# Minibinder variants against a Nocardia HPt domain-containing protein

A phenylalanine sits on one helix of the target, an HPt domain-containing protein from Nocardia, offering an aromatic ring beside a stretch of leucine, isoleucine and valine side chains. The starting design, a helical minibinder of 85 residues, lies across this surface.

Target sequence, which may be a single domain of the protein: MAQVQQDPASIREQQIAMSALAHTVRGDFKAVTALVDMIQDPDEGVRPAFVIVTLLAEFKKGIDQHDAEELALWFSHEAQALAAQADLT

Starting binder: MSKKSKKIAEKFSEEELIEMASKFIDFIEKNLGKEGAKEIIMLILKGSEREDVEEVVEVVSKHTGIPKELLKVAFELMYEYVQEN

Structure prediction before any mutation:
Amino acid sequence: MAQVQQDPASIREQQIAMSALAHTVRGDFKAVTALVDMIQDPDEGVRPAFVIVTLLAEFKKGIDQHDAEELALWFSHEAQALAAQADLT
Amino acid sequence: MSKKSKKIAEKFSEEELIEMASKFIDFIEKNLGKEGAKEIIMLILKGSEREDVEEVVEVVSKHTGIPKELLKVAFELMYEYVQEN
């Protein structure tokens, strides 16, 4: 069915996002810098917005996922935990 | 669901948007560490510099459902984050 938004990230854009996260977790920040250079090179054909969409999709998997409104609620959970008086549960 | 936070992004004041965006950055930092967060945030910012940030915000909002106003504040805070770290 054609309810997808426009094709989101290309395979390469997804790979770049996932590689950046993997290198970051390993502490290989020179590799992350090389990925930034690739994103900034117009000849590579990489669309930065779609790399970002992929990154956000991965961060969303780390929370209870439902929709975009629930993502904003999830952001509030960290603020409440730090307040010490707020109890989100 | 008992914490009274039912509808969130549409009703937040500018102050609340700043707090929400700040907590997103804190989440990134908690998951990736301080240096990892800086690198991922730099990737987002430098990637967006190749395009108009307003176009990036539009595309990301459309594909994620995140309100554009929250994304704009998040970009501002990300710029501040890399300046301070």

All structures here are computed, and effects on binding are judged from these models rather than measured. Each mutant is made from the current lead and compared with it. Swaps always refer to binder residues.

## L70P

With L70P, predicted binding is reduced relative to the starting design. Binder L70 lies in helix 5 and has no consistent contact with the target, yet the proline mutant cannot be placed reliably. Proline lacks the backbone NH that a helix uses for hydrogen bonding, so the cost probably falls on the binder's own fold.

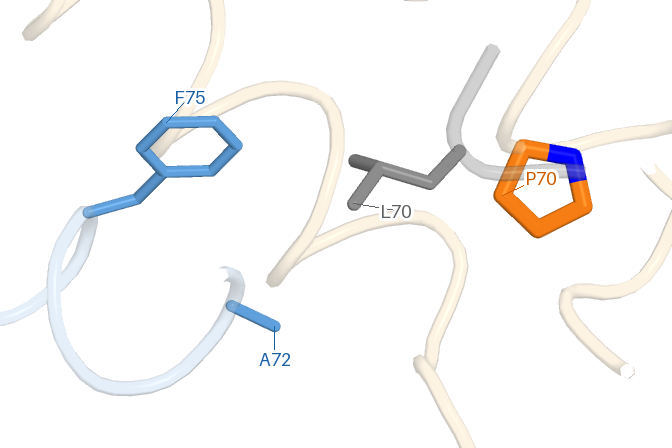
L70P laid onto the earlier design's pose near target A72 and F75, with the old side chain in gray, the new one in orange and target residues in blue. The close-ups each come from a single predicted structure, whose polar contacts are dashed; the text follows the consensus of the predictions, so the two can differ.

## K3W

K3W leaves predicted binding essentially unchanged and is not kept. The lysine, in binder helix 1, only grazes target D87 and T89, and the tryptophan finds no lasting partner. A large aromatic ring seems to offer little this far from the main interface.

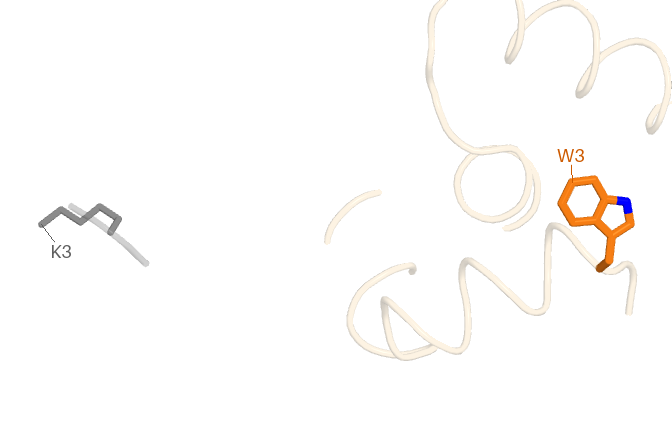
K3W, with the old binder laid onto the new pose and no target residue near enough to draw.

## S48L

S48L makes the modelled interaction much stronger, and this mutant becomes the current lead. The serine in binder helix 3 hardly reaches target P48 and I52, whereas leucine rests against I52. The pose also shifts, bringing binder F27 against target G62. The likely benefit is that a nonpolar side chain now covers a hydrophobic spot for which serine was too short and too polar.

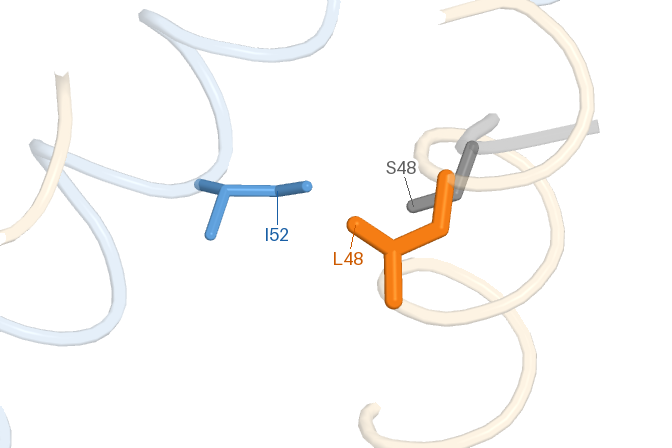
S48L beside target I52.

## L48W+R50Y

The L48W+R50Y mutant ranks far lower than the current lead. In the lead, binder L48 meets target I52, while binder R50 hydrogen-bonds to the backbone of target I39 and V46 and lies along Q40, P42 and P48. The mutant has no dependable pose. Tryptophan may be too bulky, and tyrosine may not replace arginine's hydrogen bonds, but the effects cannot be separated.

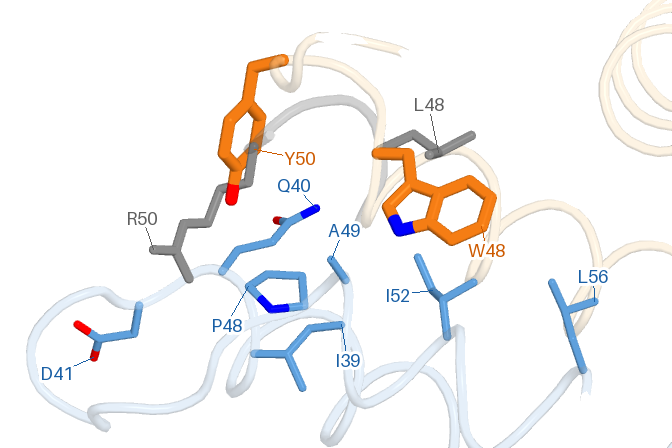
L48W and R50Y among target I39, Q40, P48, A49 and I52.

## V59I+T64V

Predicted binding is improved by V59I+T64V, and both helix 4 swaps are carried forward. Binder V59 touched target A49 and F50, and isoleucine keeps only F50. At binder position 64, threonine met target V53 and A57, while valine meets A57 and K60.

Elsewhere, binder E51 gains contact with target A49 and a hydrogen bond to its backbone, and binder V60 loses target I52. Trading a hydroxyl for a methyl plausibly suits alanine and the aliphatic stem of lysine, though either swap could be responsible.

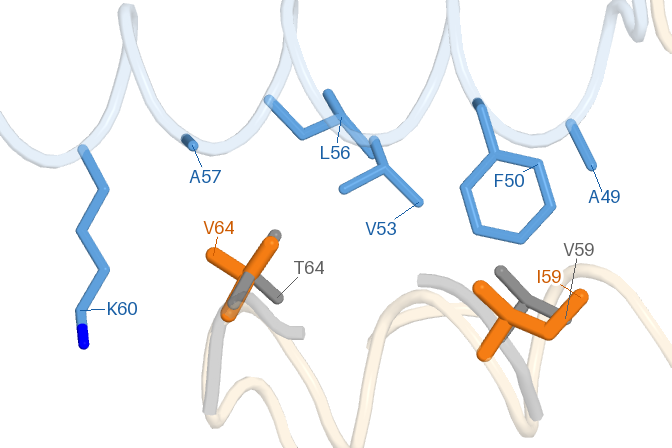
V59I and T64V facing target A49, F50, V53, A57 and K60.

## E39L+I44H

E39L+I44H underperforms in silico by a wide margin. In the current lead, binder E39 leans on target F29, and binder I44 sits against target I52 and L55. The mutant's placement is too uncertain to read contacts from. A polar histidine facing aliphatic side chains is a reasonable suspect, although the leucine may contribute.

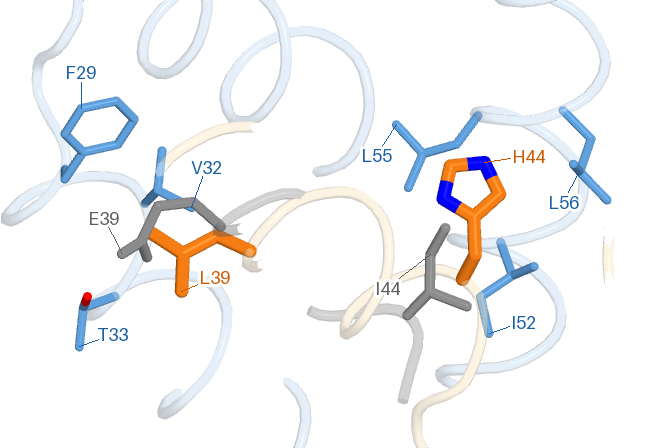
E39L and I44H with target F29, V32, I52 and L55.

## F24Y+E39A

F24Y+E39A outperforms the current lead in silico by a wide margin and replaces it. In binder helix 2, F24 touched target L56 and F59; tyrosine keeps F59 and lies against K60 and I63 instead of L56. In helix 3, alanine retains the contact that glutamate made with target F29.

Tyrosine may suit a spot where hydrophobic surface meets solvent, and alanine removes a charge beside an aromatic ring. Neither swap is tested alone, so the gain belongs to the pair.

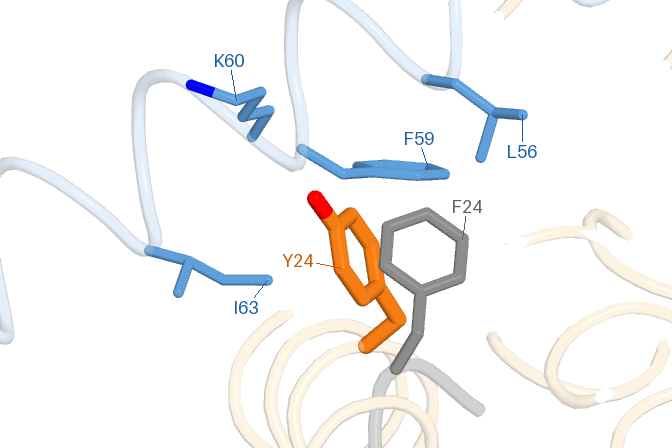
F24Y next to target L56, F59, K60 and I63.

## L32A+E49N

The modelled interaction gets much weaker with L32A+E49N. Binder L32, in helix 2, rests on target T24, which alanine scarcely reaches. Binder E49 only brushes target Q40, and asparagine makes no regular contact. Lost leucine packing is the more obvious explanation, but removing the charge at position 49 could also matter.

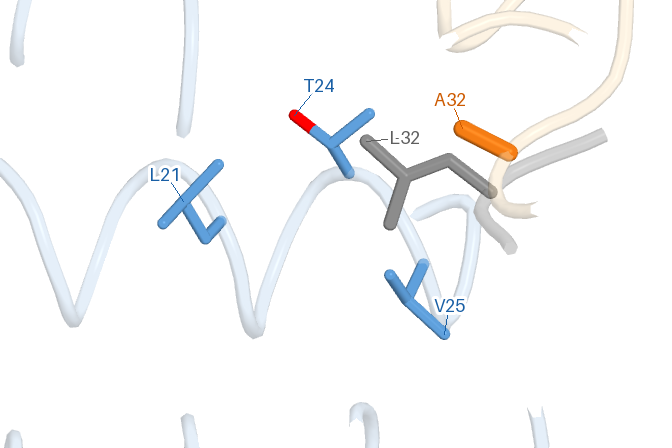
L32A opposite target L21, T24 and V25.

## L43I+I44W

For L43I+I44W, predicted binding is sharply reduced. These helix 3 neighbours cover a nonpolar patch in the current lead: binder L43 meets target V36 and I39, and binder I44 meets target I52 and L55. No trustworthy pose emerges for the mutant. Tryptophan may overfill the space, and isoleucine's branch near the backbone may fit less well than leucine's shape.

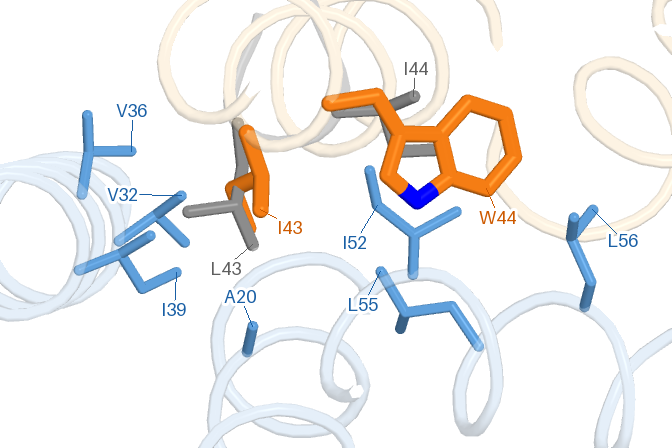
L43I and I44W with target V36, I39, I52 and L55.

## V60M

V60M ranks far lower than the current lead. Valine, in binder helix 4, contacts target V53 and L56. Methionine keeps both and extends to target I52, which binder V56 then no longer touches. That exchange alone does not explain so large a drop. Possibly the compact valine lets the helices sit together in a way that a long, flexible side chain disturbs.

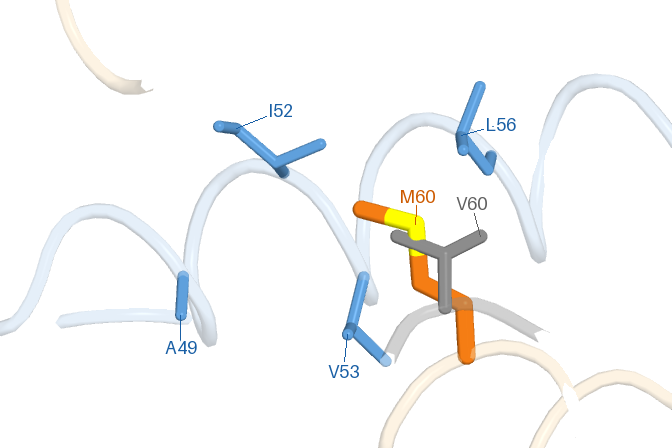
V60M against target A49, I52, V53 and L56.

## Y24M+G47Y

Y24M+G47Y greatly reduces predicted binding. In the current lead, binder Y24 lies against target F59, K60 and I63, and binder G47 in helix 3 skims target I39, Q40, P48 and I52. The mutant cannot be positioned with confidence. Glycine probably allows a close approach that leaves little room for tyrosine, and losing the ring at position 24 may add to the cost.

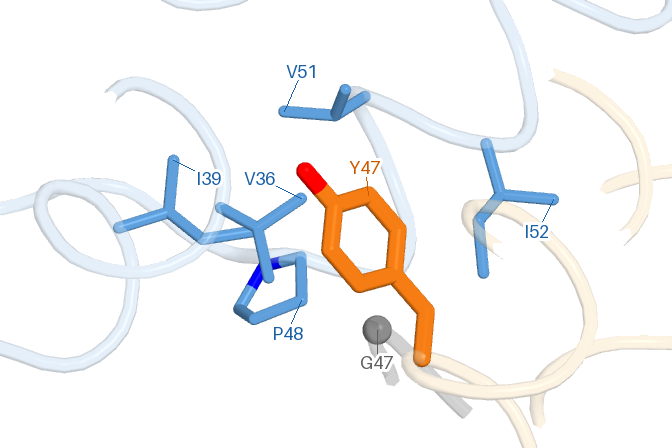
G47Y amid target V36, I39, P48, V51 and I52.

## Y24F+F27I

With Y24F+F27I, the modelled interaction gets weaker. Phenylalanine at binder position 24 returns to target L56 and F59, giving up K60 and I63. Binder F27 spanned target F59, G62 and I63, but isoleucine reaches only I63.

Binder L32 picks up target F59 and binder V64 gains a backbone hydrogen bond to target K60, while binder V56 loses target I52. Thinner coverage of the target helix around F59 and I63 seems to outweigh the additions.

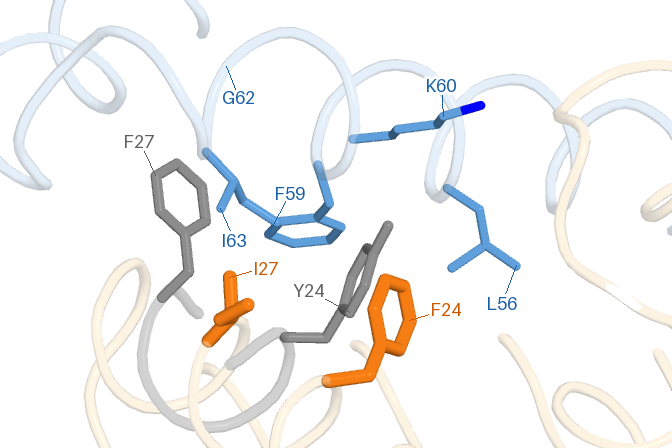
Y24F and F27I along target L56, F59, K60, G62 and I63.

## Y24L+F27V

The Y24L+F27V mutant underperforms the current lead in silico. Leucine loses tyrosine's contacts with target K60 and I63 and only brushes L56 and F59. Valine keeps target F59 and I63 but not G62. Other contacts rearrange: binder N31 reaches target L71, for example, and binder V60 leaves target L56. The result suggests that smaller aliphatic side chains do not fully replace this aromatic pair.

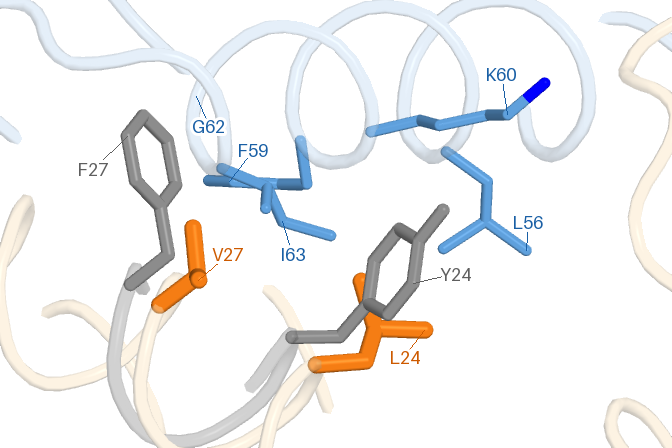
Y24L and F27V beside target L56, F59, K60, G62 and I63.

## I44M

Predicted binding is about the same with I44M, so the current lead keeps isoleucine. Methionine preserves the contacts with target I52 and L55 and adds L56, while binder V56 loses target A49 and I52. The gain and losses may cancel. Position 44 appears to accept another nonpolar side chain of similar volume.

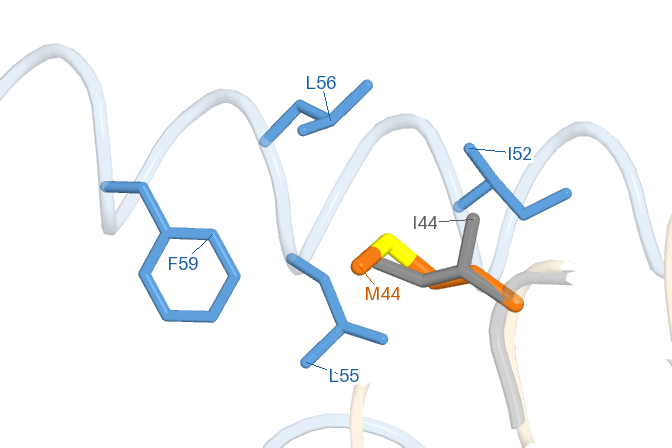
I44M near target I52, L55, L56 and F59.

## L43M

L43M ranks about level with the current lead and is not carried forward. Like leucine, methionine contacts target V36 and I39, and it also reaches A20 and L35. The wider reach brings no predicted advantage, perhaps because ordering a flexible side chain offsets the extra packing.

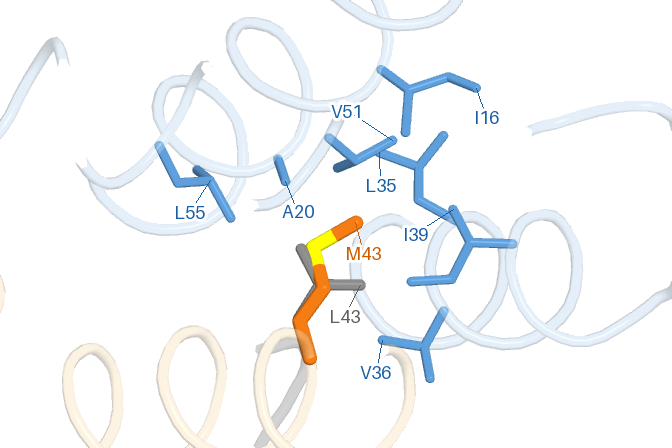
L43M surrounded by target A20, L35, V36 and I39.

## K23Y+G47N

K23Y+G47N leaves the modelled interaction much weaker. Binder K23, in helix 2, forms a salt bridge with target D67, whereas tyrosine has no stable partner. Asparagine at binder position 47 presses on target P48 and I52, which glycine only skimmed.

Binder E51 also loses its hydrogen bond to the target A49 backbone, and binder I40 and R50 lose target F59 and P42, respectively. Both the missing charge pair and a polar group wedged against nonpolar residues are plausible causes.

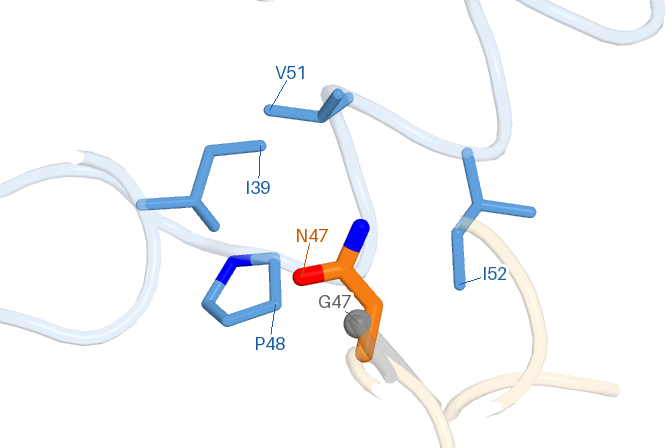
G47N facing target I39, P48, V51 and I52.

## Y24L+L43K

Y24L+L43K ranks far below the current lead. Of tyrosine's target partners, leucine retains only F59. Lysine at binder position 43 keeps target V36 but leaves I39, touching T33 and forming a salt bridge with D37 and a backbone hydrogen bond to Q40.

The pose shifts: binder F27 trades target G62 and I63 for T24 and V25, and binder I28 leaves target F59. The new polar contacts apparently cannot make up for the disrupted hydrophobic packing.

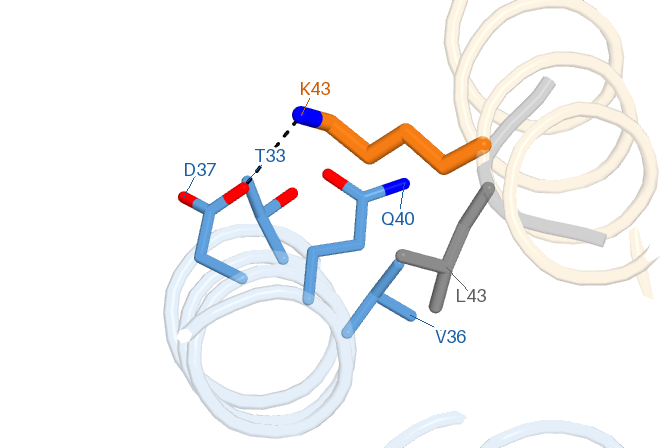
L43K with target T33, V36, D37 and Q40, the old binder laid onto the new pose.

## K46S+I66M

Predicted binding is reduced by K46S+I66M. Serine in binder helix 3 keeps lysine's contact and backbone hydrogen bond with target Q40 but loses V36. In a binder loop, I66 rests against target K60, which methionine hardly meets. Each swap gives up some packing, so either could account for the decline. Lysine's long stem may serve as nonpolar surface here.

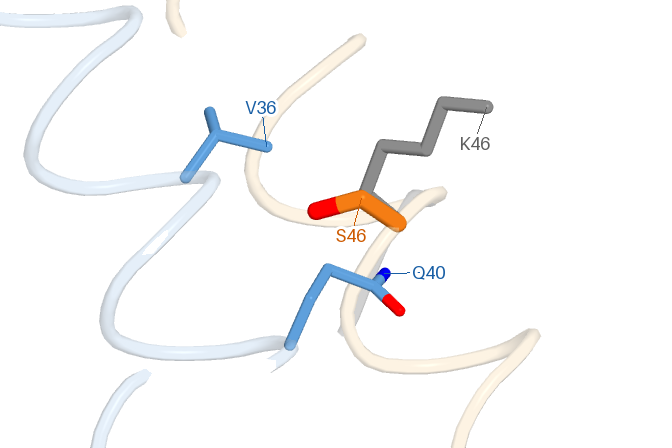
K46S next to target V36 and Q40.

## I28H+R50M

The I28H+R50M mutant underperforms heavily in silico. Histidine in binder helix 2 still touches target F59, as isoleucine did, but binder Y24 loses that ring even as binder L32 gains it. Methionine keeps arginine's contacts with target Q40 and P48 and drops P42. A polar group may unsettle the cluster around target F59, or arginine's reach and charge may be missed.

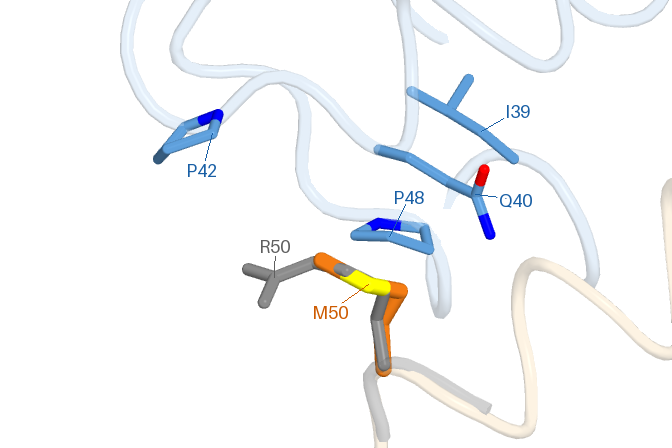
R50M beside target I39, Q40, P42 and P48.

## F24Y+E39A+S48L+V59I+T64V

The best design of the series carries S48L, V59I+T64V and F24Y+E39A. It ranks far higher than the starting design, and its interface is predicted with confidence.

Final binder: MSKKSKKIAEKFSEEELIEMASKYIDFIEKNLGKEGAKAIIMLILKGLEREDVEEVVEIVSKHVGIPKELLKVAFELMYEYVQEN

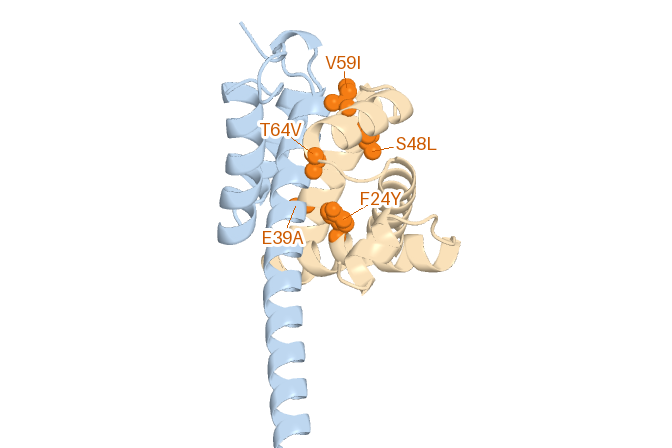
The whole final complex, with the target in pale blue, the binder in pale orange and side chains that differ from the start as orange spheres.

## What this target wants from a binder

The predictions favor a closely fitted nonpolar face across binder helices 2, 3 and 4. On helix 2, aromatic Y24 and F27 cover target F59 and I63, supported by aliphatic I28 and L32. On helix 3, I40, L43, I44 and L48 supply medium-sized hydrophobic side chains. Leucine at 48, against target I52, is the only predicted gain traced to a single swap, and methionine is tolerated at 43 or 44. The best model also has small residues at binder positions 39 and 47, and compact, branched V56, I59, V60 and V64 on helix 4.

Around this face, the favored design pairs binder K23 with target D67, and hydrogen-bonds binder K46 and E51 to target Q40 and A49, respectively. Binder R50 lies along target Q40, P42 and P48.

The predictions argue most directly against proline at binder position 70 and methionine at 60. Paired swaps, which are less conclusive, also disfavor polar or charged residues at 28, 43 and 44, tryptophan at 44 or 48, larger residues at 47, smaller ones at 32 or 46, and giving up K23, R50 or the rings at 24 and 27.